User: The target is 2-iminobutanoate/2-iminopropanoate deaminase: MSSLIKKVISTVKAPGAIGPYSQAVLVDRTIYISGQIGMDPSSGQLVPGGVVEEAKQALTNMGEILKAAGCDFTNVVKTTVLLADINDFGTVNEIYKQYFRSDFPARAAYQVAALPKVSTLEND

The starting design is a 65-residue minibinder: MTIDEALAQVKKYMDAGDRKKANKVIDDFKENNSEEEVKEFLGYNAELLSQYSPVPMKVVAKLPQ

Predicted complex (target, then binder):
Amino acid sequence: MSSLIKKVISTVKAPGAIGPYSQAVLVDRTIYISGQIGMDPSSGQLVPGGVVEEAKQALTNMGEILKAAGCDFTNVVKTTVLLADINDFGTVNEIYKQYFRSDFPARAAYQVAALPKVSTLEND
Amino acid sequence: MTIDEALAQVKKYMDAGDRKKANKVIDDFKENNSEEEVKEFLGYNAELLSQYSPVPMKVVAKLPQ
């Protein structure tokens, strides 16, 4: 029986994780990064500027986590981009291209009917 | 104000769409509490705010070796 080592990856340069999850987990040679959002880790606030600036900040946070894991955007094999509003796809795609150069990653991008239902907090 | 009370206020204002007031709660907590309490608060606050993001992104990467 081989043992599979799970290693927690974290950095203070991305929003911290408390509670029952980690910023990222390395299993074997695969890094799974938790959902990143447009939160400035030092201020604790979602950045101003709407989906454009929040996407930039989310990708910046992701870059810091990748760096802490010893890799960068060129090592990303899959991204999942969830959109609350499909009309933002073009805008988010243009931001995304600044971090993932055209020769590198495949991605899955799709709209969800609503952001997480656990976010009934959003509907109150 | 406790961490739980501050998180409840942030949630209240975020649910109301009032990011300005939510941000003020965050700023006030950071200004009036110890560094240790602020670090703990910001961790829980990150989880809370993830529910309000218009564009969450997940990533899978492979180490080159």

How does it sit on the target?

Advisor: Binder residues 55 to 62 form a strand that pairs with target strands on both sides, around Ile31 to Ile33 and Val77 to Leu82. The binder's second and third helices lie against the target loop spanning Ile37 to Leu46. All structures and binding effects here are computed predictions, not measurements.

User: What does Leu42Phe+Lys62Val do?

Advisor: This mutant is predicted to be beneficial and becomes the baseline. In the third helix, Leu42 only grazes the target, whereas Phe42 rests against its Met39, Ser43 and Gly44. At the binder strand's end, Val62 gives up lysine's hydrogen bond to target Thr30 but meets Arg29, retaining the contact with Val77 and the backbone bond to Asn75. Either mutation could account for the gain.

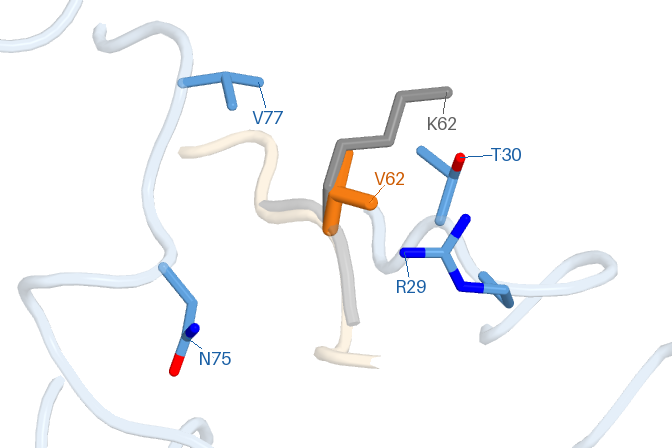
Lys62Val is shown with the old side chain gray, the new one orange, and target Arg29, Thr30, Asn75 and Val77 blue. Throughout, dashed lines are the polar contacts of just the one model drawn; the text counts only contacts that most of the models share.

User: What about Asp27Tyr, in the second helix?

Advisor: It is predicted to be deleterious. Aspartate hydrogen-bonds to target Gln45, which tyrosine merely brushes, and binder Lys30 loses its bond to the backbone of target Ser42. A short polar side chain seems better matched to this loop, and Asp27 stays.

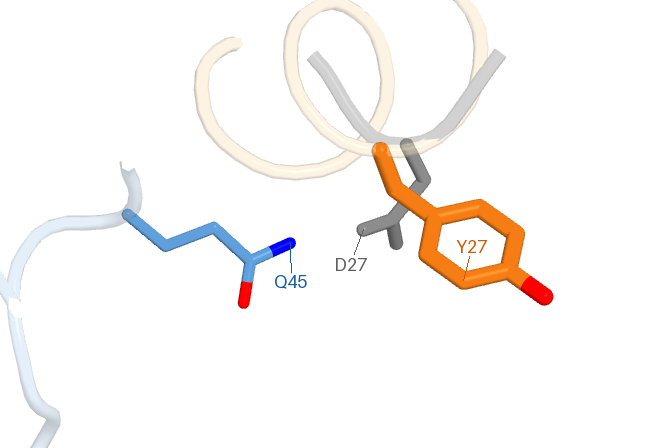
Asp27Tyr is shown beside target Gln45.

User: And Ala61His, in the strand?

Advisor: The predicted effect is deleterious, so alanine remains. Ala61 pairs its backbone with target Ile31 and touches Asn75 and Val76. His61 pairs with target Val77 and Lys78 instead, while binder Val62 takes over Ile31. This suggests that the strand slips out of register to accommodate the larger ring.

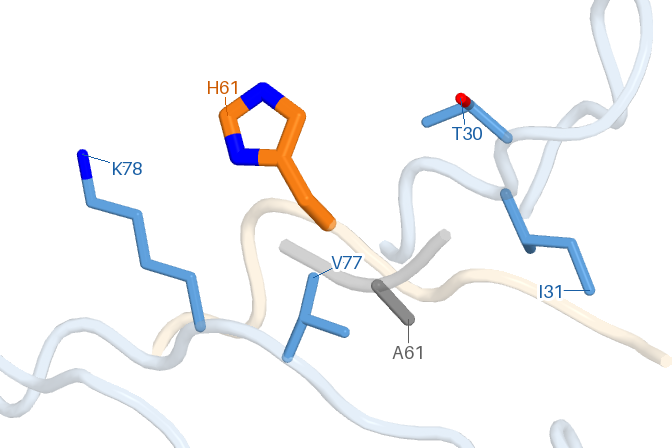
Ala61His appears with target Thr30, Ile31, Val77 and Lys78, the old binder overlaid on the new pose.

User: How does Lys58Arg fare?

Advisor: It is predicted to be neutral and is not kept. Both positively charged residues make the strand's backbone bond to target Thr80, and arginine's extra contact with Gly35 brings no evident advantage.

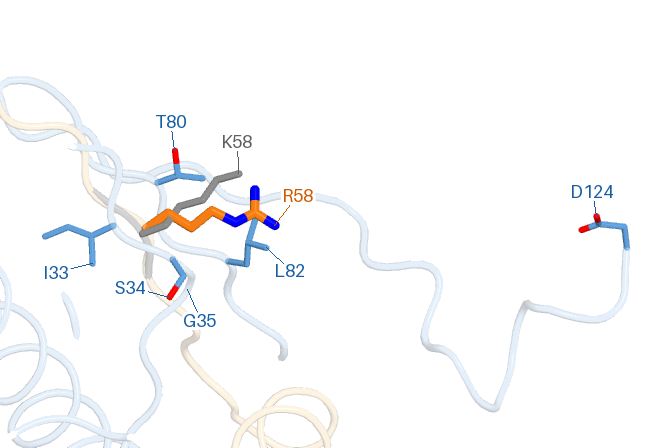
Lys58Arg is shown near target Gly35, Thr80 and Leu82.

User: What happens with Pro64Asp, in the tail?

Advisor: This mutation is predicted to be deleterious and is dropped. Either residue only skims target Arg29 and Asn75, so direct contacts explain little. Elsewhere, binder Val55, Met57 and Val62 lose contact with target Glu54, Val81 and Arg29, respectively. Proline's rigidity may help seat the strand.

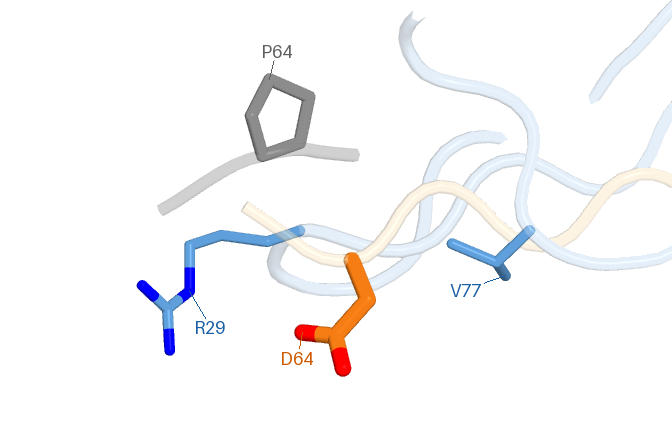
Pro64Asp appears with target Arg29 and Val77, the old binder overlaid on the new pose.

User: And Val59Ala, in the middle of the strand?

Advisor: It is predicted to be strongly beneficial and joins the baseline. Alanine keeps the backbone bond to target Ile33 and the packing against Ile33 and Met62, giving up Val76. Binder Val60 gains contact with target Lys78, and binder Gln65 with target Arg29. Although valine usually suits strands better, a lone methyl group may let this one settle into a tight space.

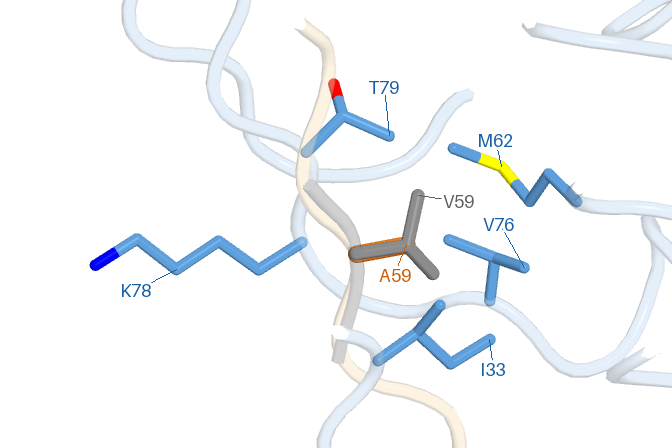
Val59Ala is shown among target Ile33, Met62, Val76 and Lys78.

User: What does Ala59Arg+Val60Ser do?

Advisor: The pair is predicted to be strongly deleterious and is discarded. In the baseline, these positions lie against target Ile33 and Met62, and Tyr32, Val77 and Lys78, respectively. The mutant cannot be placed reliably, so its contacts are unknown. A long, charged arginine in a hydrophobic site is a plausible cause, but serine's share cannot be separated.

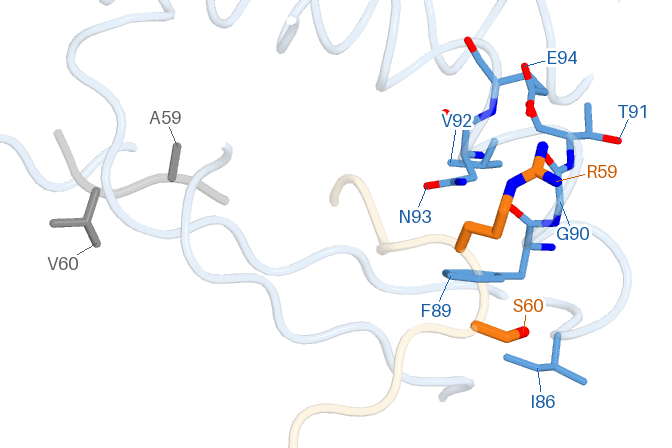
Ala59Arg+Val60Ser is overlaid on the earlier design's pose, with target Ile86, Phe89 and Val92 among the residues drawn.

User: How about Ile26Lys, in the second helix?

Advisor: The prediction is strongly deleterious, so Ile26 stays. Lysine preserves isoleucine's contacts with target Gly44 and Gln45 and adds a hydrogen bond to the Gly44 backbone. However, binder Phe42 loses target Met39, and binder Ser50 loses target Ile37. The new bond may not repay the cost of partly burying a charge and disturbing the helices' fit.

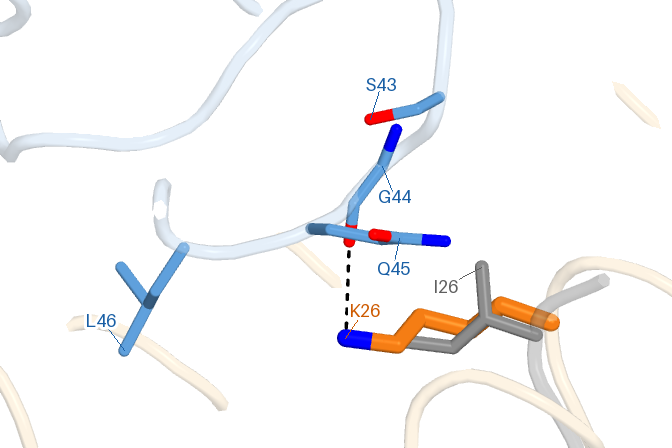
Ile26Lys is shown against target Ser43, Gly44, Gln45 and Leu46.

User: What about Phe42Gln+Ala61His?

Advisor: Together they are predicted to be strongly deleterious, and neither is kept. No dependable bound arrangement emerges. The mutations remove the ring lying on target Met39, Ser43 and Gly44 and enlarge the residue beside target Ile31. Ala61His alone is unfavorable on an earlier baseline, so it probably contributes, but glutamine's effect is not isolated.

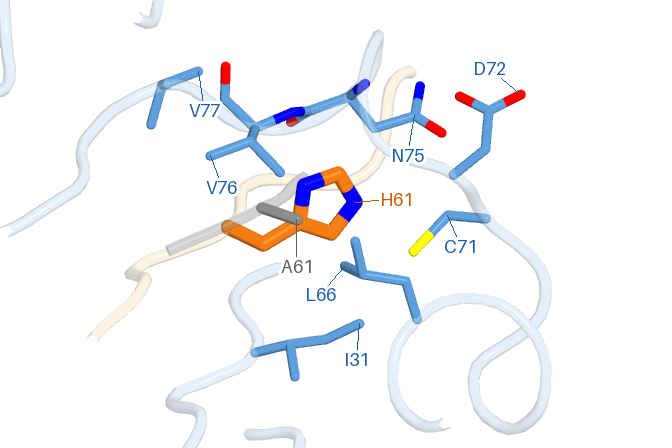
Ala61His is shown near target Ile31, Leu66, Asn75 and Val76.

User: And Val55Leu, at the start of the strand?

Advisor: Leucine is predicted to be strongly deleterious, leaving the baseline unchanged. Valine nestles among target Val51, Ala55 and Val92; leucine retains the first two but trades Val92 for Glu54. The site may prefer valine's compact, beta-branched shape, though this modest contact change hardly explains so large an effect.

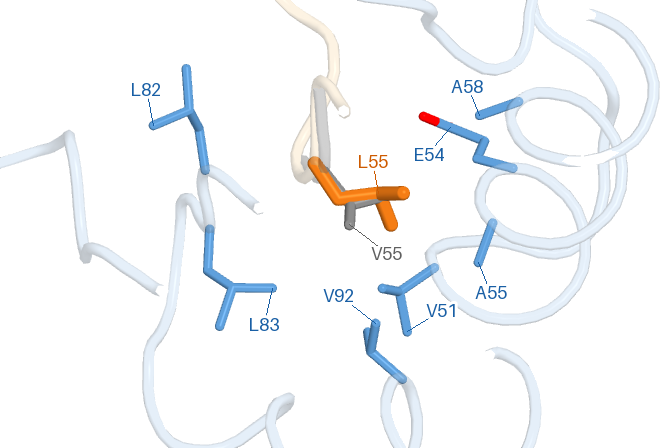
Val55Leu is shown among target Val51, Glu54, Ala55 and Val92.

User: What does Ser53Ile do, in the loop before the strand?

Advisor: It is predicted to be strongly deleterious, so serine remains. Ser53 sits against target Ile37, whereas isoleucine finds no consistent partner, and binder Gln65 loses its packing with target Arg29. A bulky branched residue may distort the connection between helix and strand.

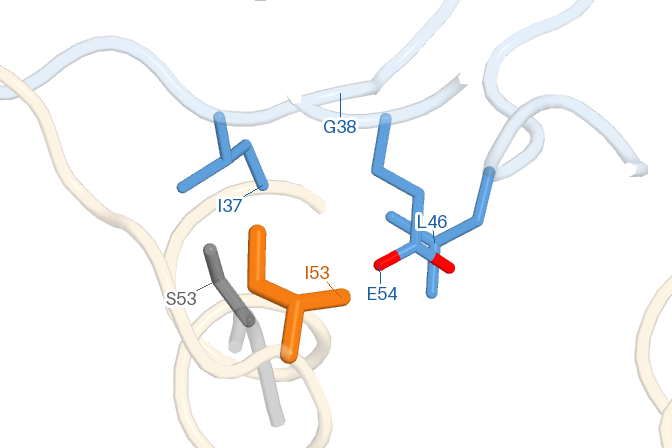
Ser53Ile is shown with target Ile37, Gly38, Leu46 and Glu54.

User: How does Ala61Gly compare?

Advisor: This one is predicted to be neutral and is not adopted. Glycine keeps the backbone bond to target Ile31 but sheds alanine's packing against Ile31, Asn75 and Val76. Taken with the histidine result, this suggests that staying small and paired matters more here than side-chain contact.

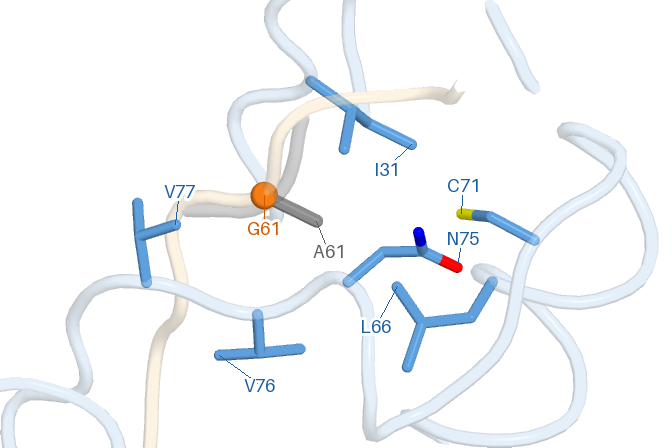
Ala61Gly is shown beside target Ile31, Asn75 and Val76.

User: And Arg19Tyr, in the second helix?

Advisor: The mutant is predicted to be deleterious, so arginine stays. Arg19 forms a salt bridge with target Glu54 and leans on Leu46. Tyrosine cannot supply the positive charge and makes no lasting target contact, which probably explains the decline.

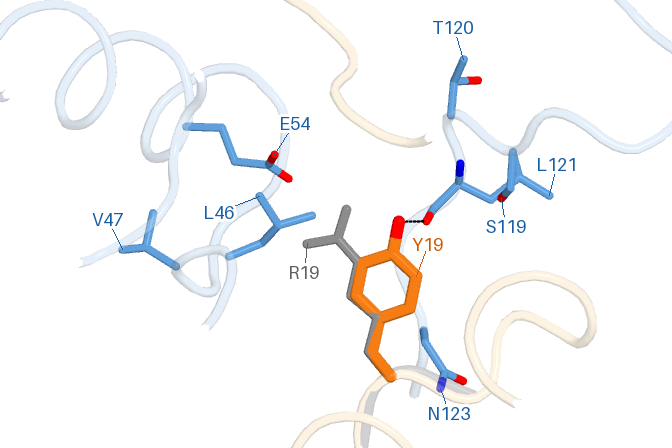
Arg19Tyr is shown near target Leu46, Val47 and Glu54.

User: What happens with Val55Ser+Val62Lys?

Advisor: This combination is predicted to be deleterious and is set aside. Ser55 hydrogen-bonds to the backbone of target Leu82 and still touches Val92, but loses Val51 and Ala55. Binder Lys62 restores the original bond to target Thr30. The added polar bonds may not offset the lost hydrophobic packing, although neither mutation can be blamed alone.

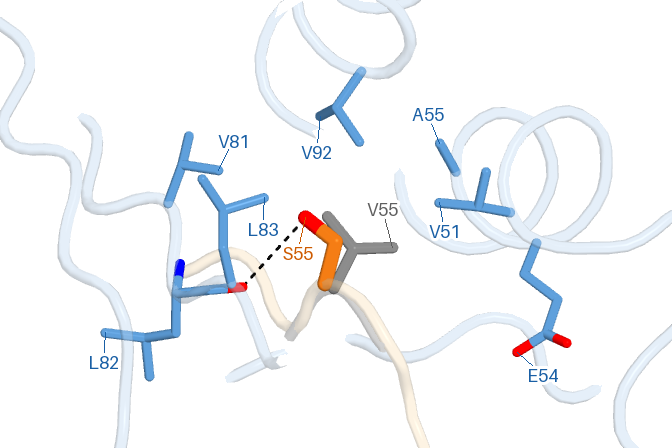
Val55Ser is shown with target Val51, Ala55, Leu82 and Val92.

User: What about Pro56Thr, in the strand?

Advisor: Threonine is predicted to be beneficial and enters the baseline. It keeps proline's contacts with target Ile37 and Leu82, including the backbone bond to Leu82, and adds Gly35. Binder Val55 now reaches target Leu83, while binder Met57 loses target Val81. Threonine favors extended strands, so it may fit the sheet better than proline's constrained ring.

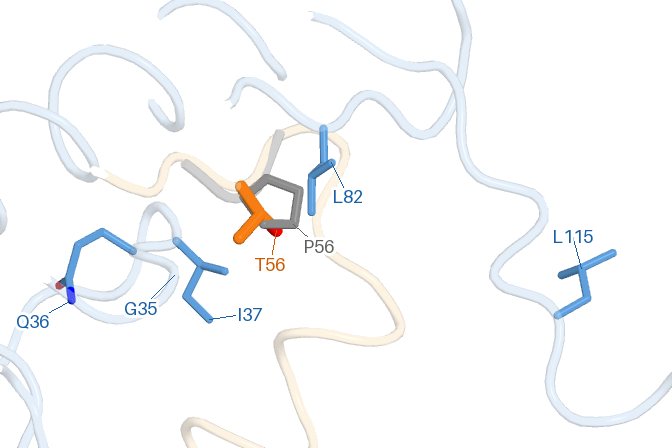
Pro56Thr is shown alongside target Gly35, Ile37 and Leu82.

User: And its neighbor, Met57Val?

Advisor: The predicted effect is neutral, and methionine stays. Valine preserves the backbone bond to target Gln36 and the contact with Leu59, and adds Met62, while binder Leu49 loses target Gln45. Either hydrophobic side chain appears adequate.

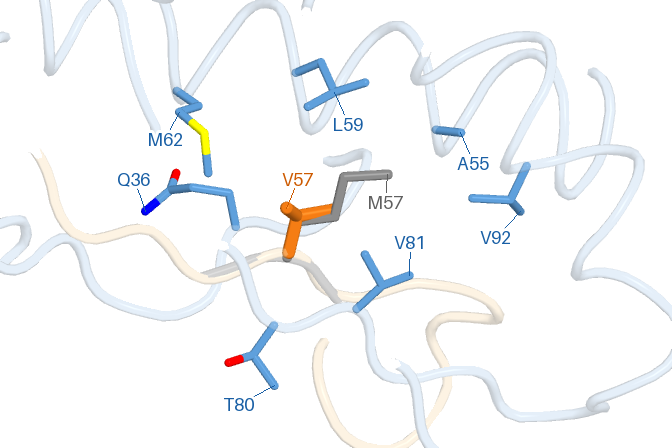
Met57Val is shown near target Gln36, Leu59 and Met62.

User: How does Val60Asp fare?

Advisor: It is predicted to be neutral and is not carried forward. Aspartate loses valine's packing against target Val77 and Lys78 but retains both backbone bonds and the Tyr32 contact. Binder Ala59 shifts its packing from target Ile33 to Val76. This strand position seems to tolerate a charge while its backbone stays paired.

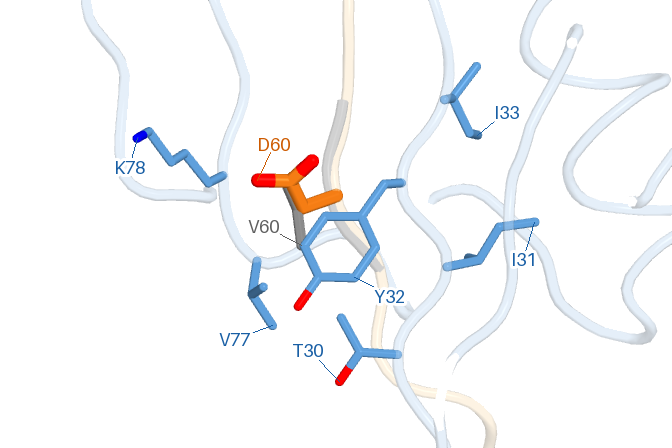
Val60Asp is shown with target Tyr32, Val77 and Lys78.

User: Which design comes out best overall?

Advisor: The one carrying Leu42Phe+Pro56Thr+Val59Ala+Lys62Val, whose interface is confidently modelled and predicted to be far better than the starting one.

Its sequence is: MTIDEALAQVKKYMDAGDRKKANKVIDDFKENNSEEEVKEFFGYNAELLSQYSPVTMKAVAVLPQ

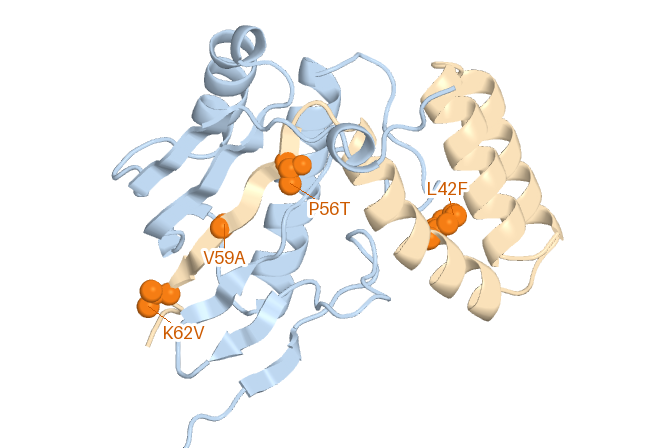
The final complex shows the target in pale blue and the binder in pale orange, with side chains that differ from the start as orange spheres.

User: What does this target want from a binder?

Advisor: The predictions favor a strand paired with the target along both edges, with side chains sized to fit. On the binder, that means alanine at 59 facing target Ile33 and Met62, alanine or glycine at 61, valine at 55 and threonine over proline at 56. Positions 57, 58 and 60 are more forgiving, accepting valine, arginine and aspartate, respectively. Phe42 and Val62 are favored as a pair.

Outside the strand, the predictions favor the binder's positive Arg19 opposite target Glu54, its hydrophobic Ile26 and short polar Asp27 against target Gln45, and its small Ser53 and rigid Pro64 in the loops. They argue against extra bulk at binder positions 53, 55, 59 and 61, lysine at 26, and tyrosine in place of the polar partners at 19 and 27.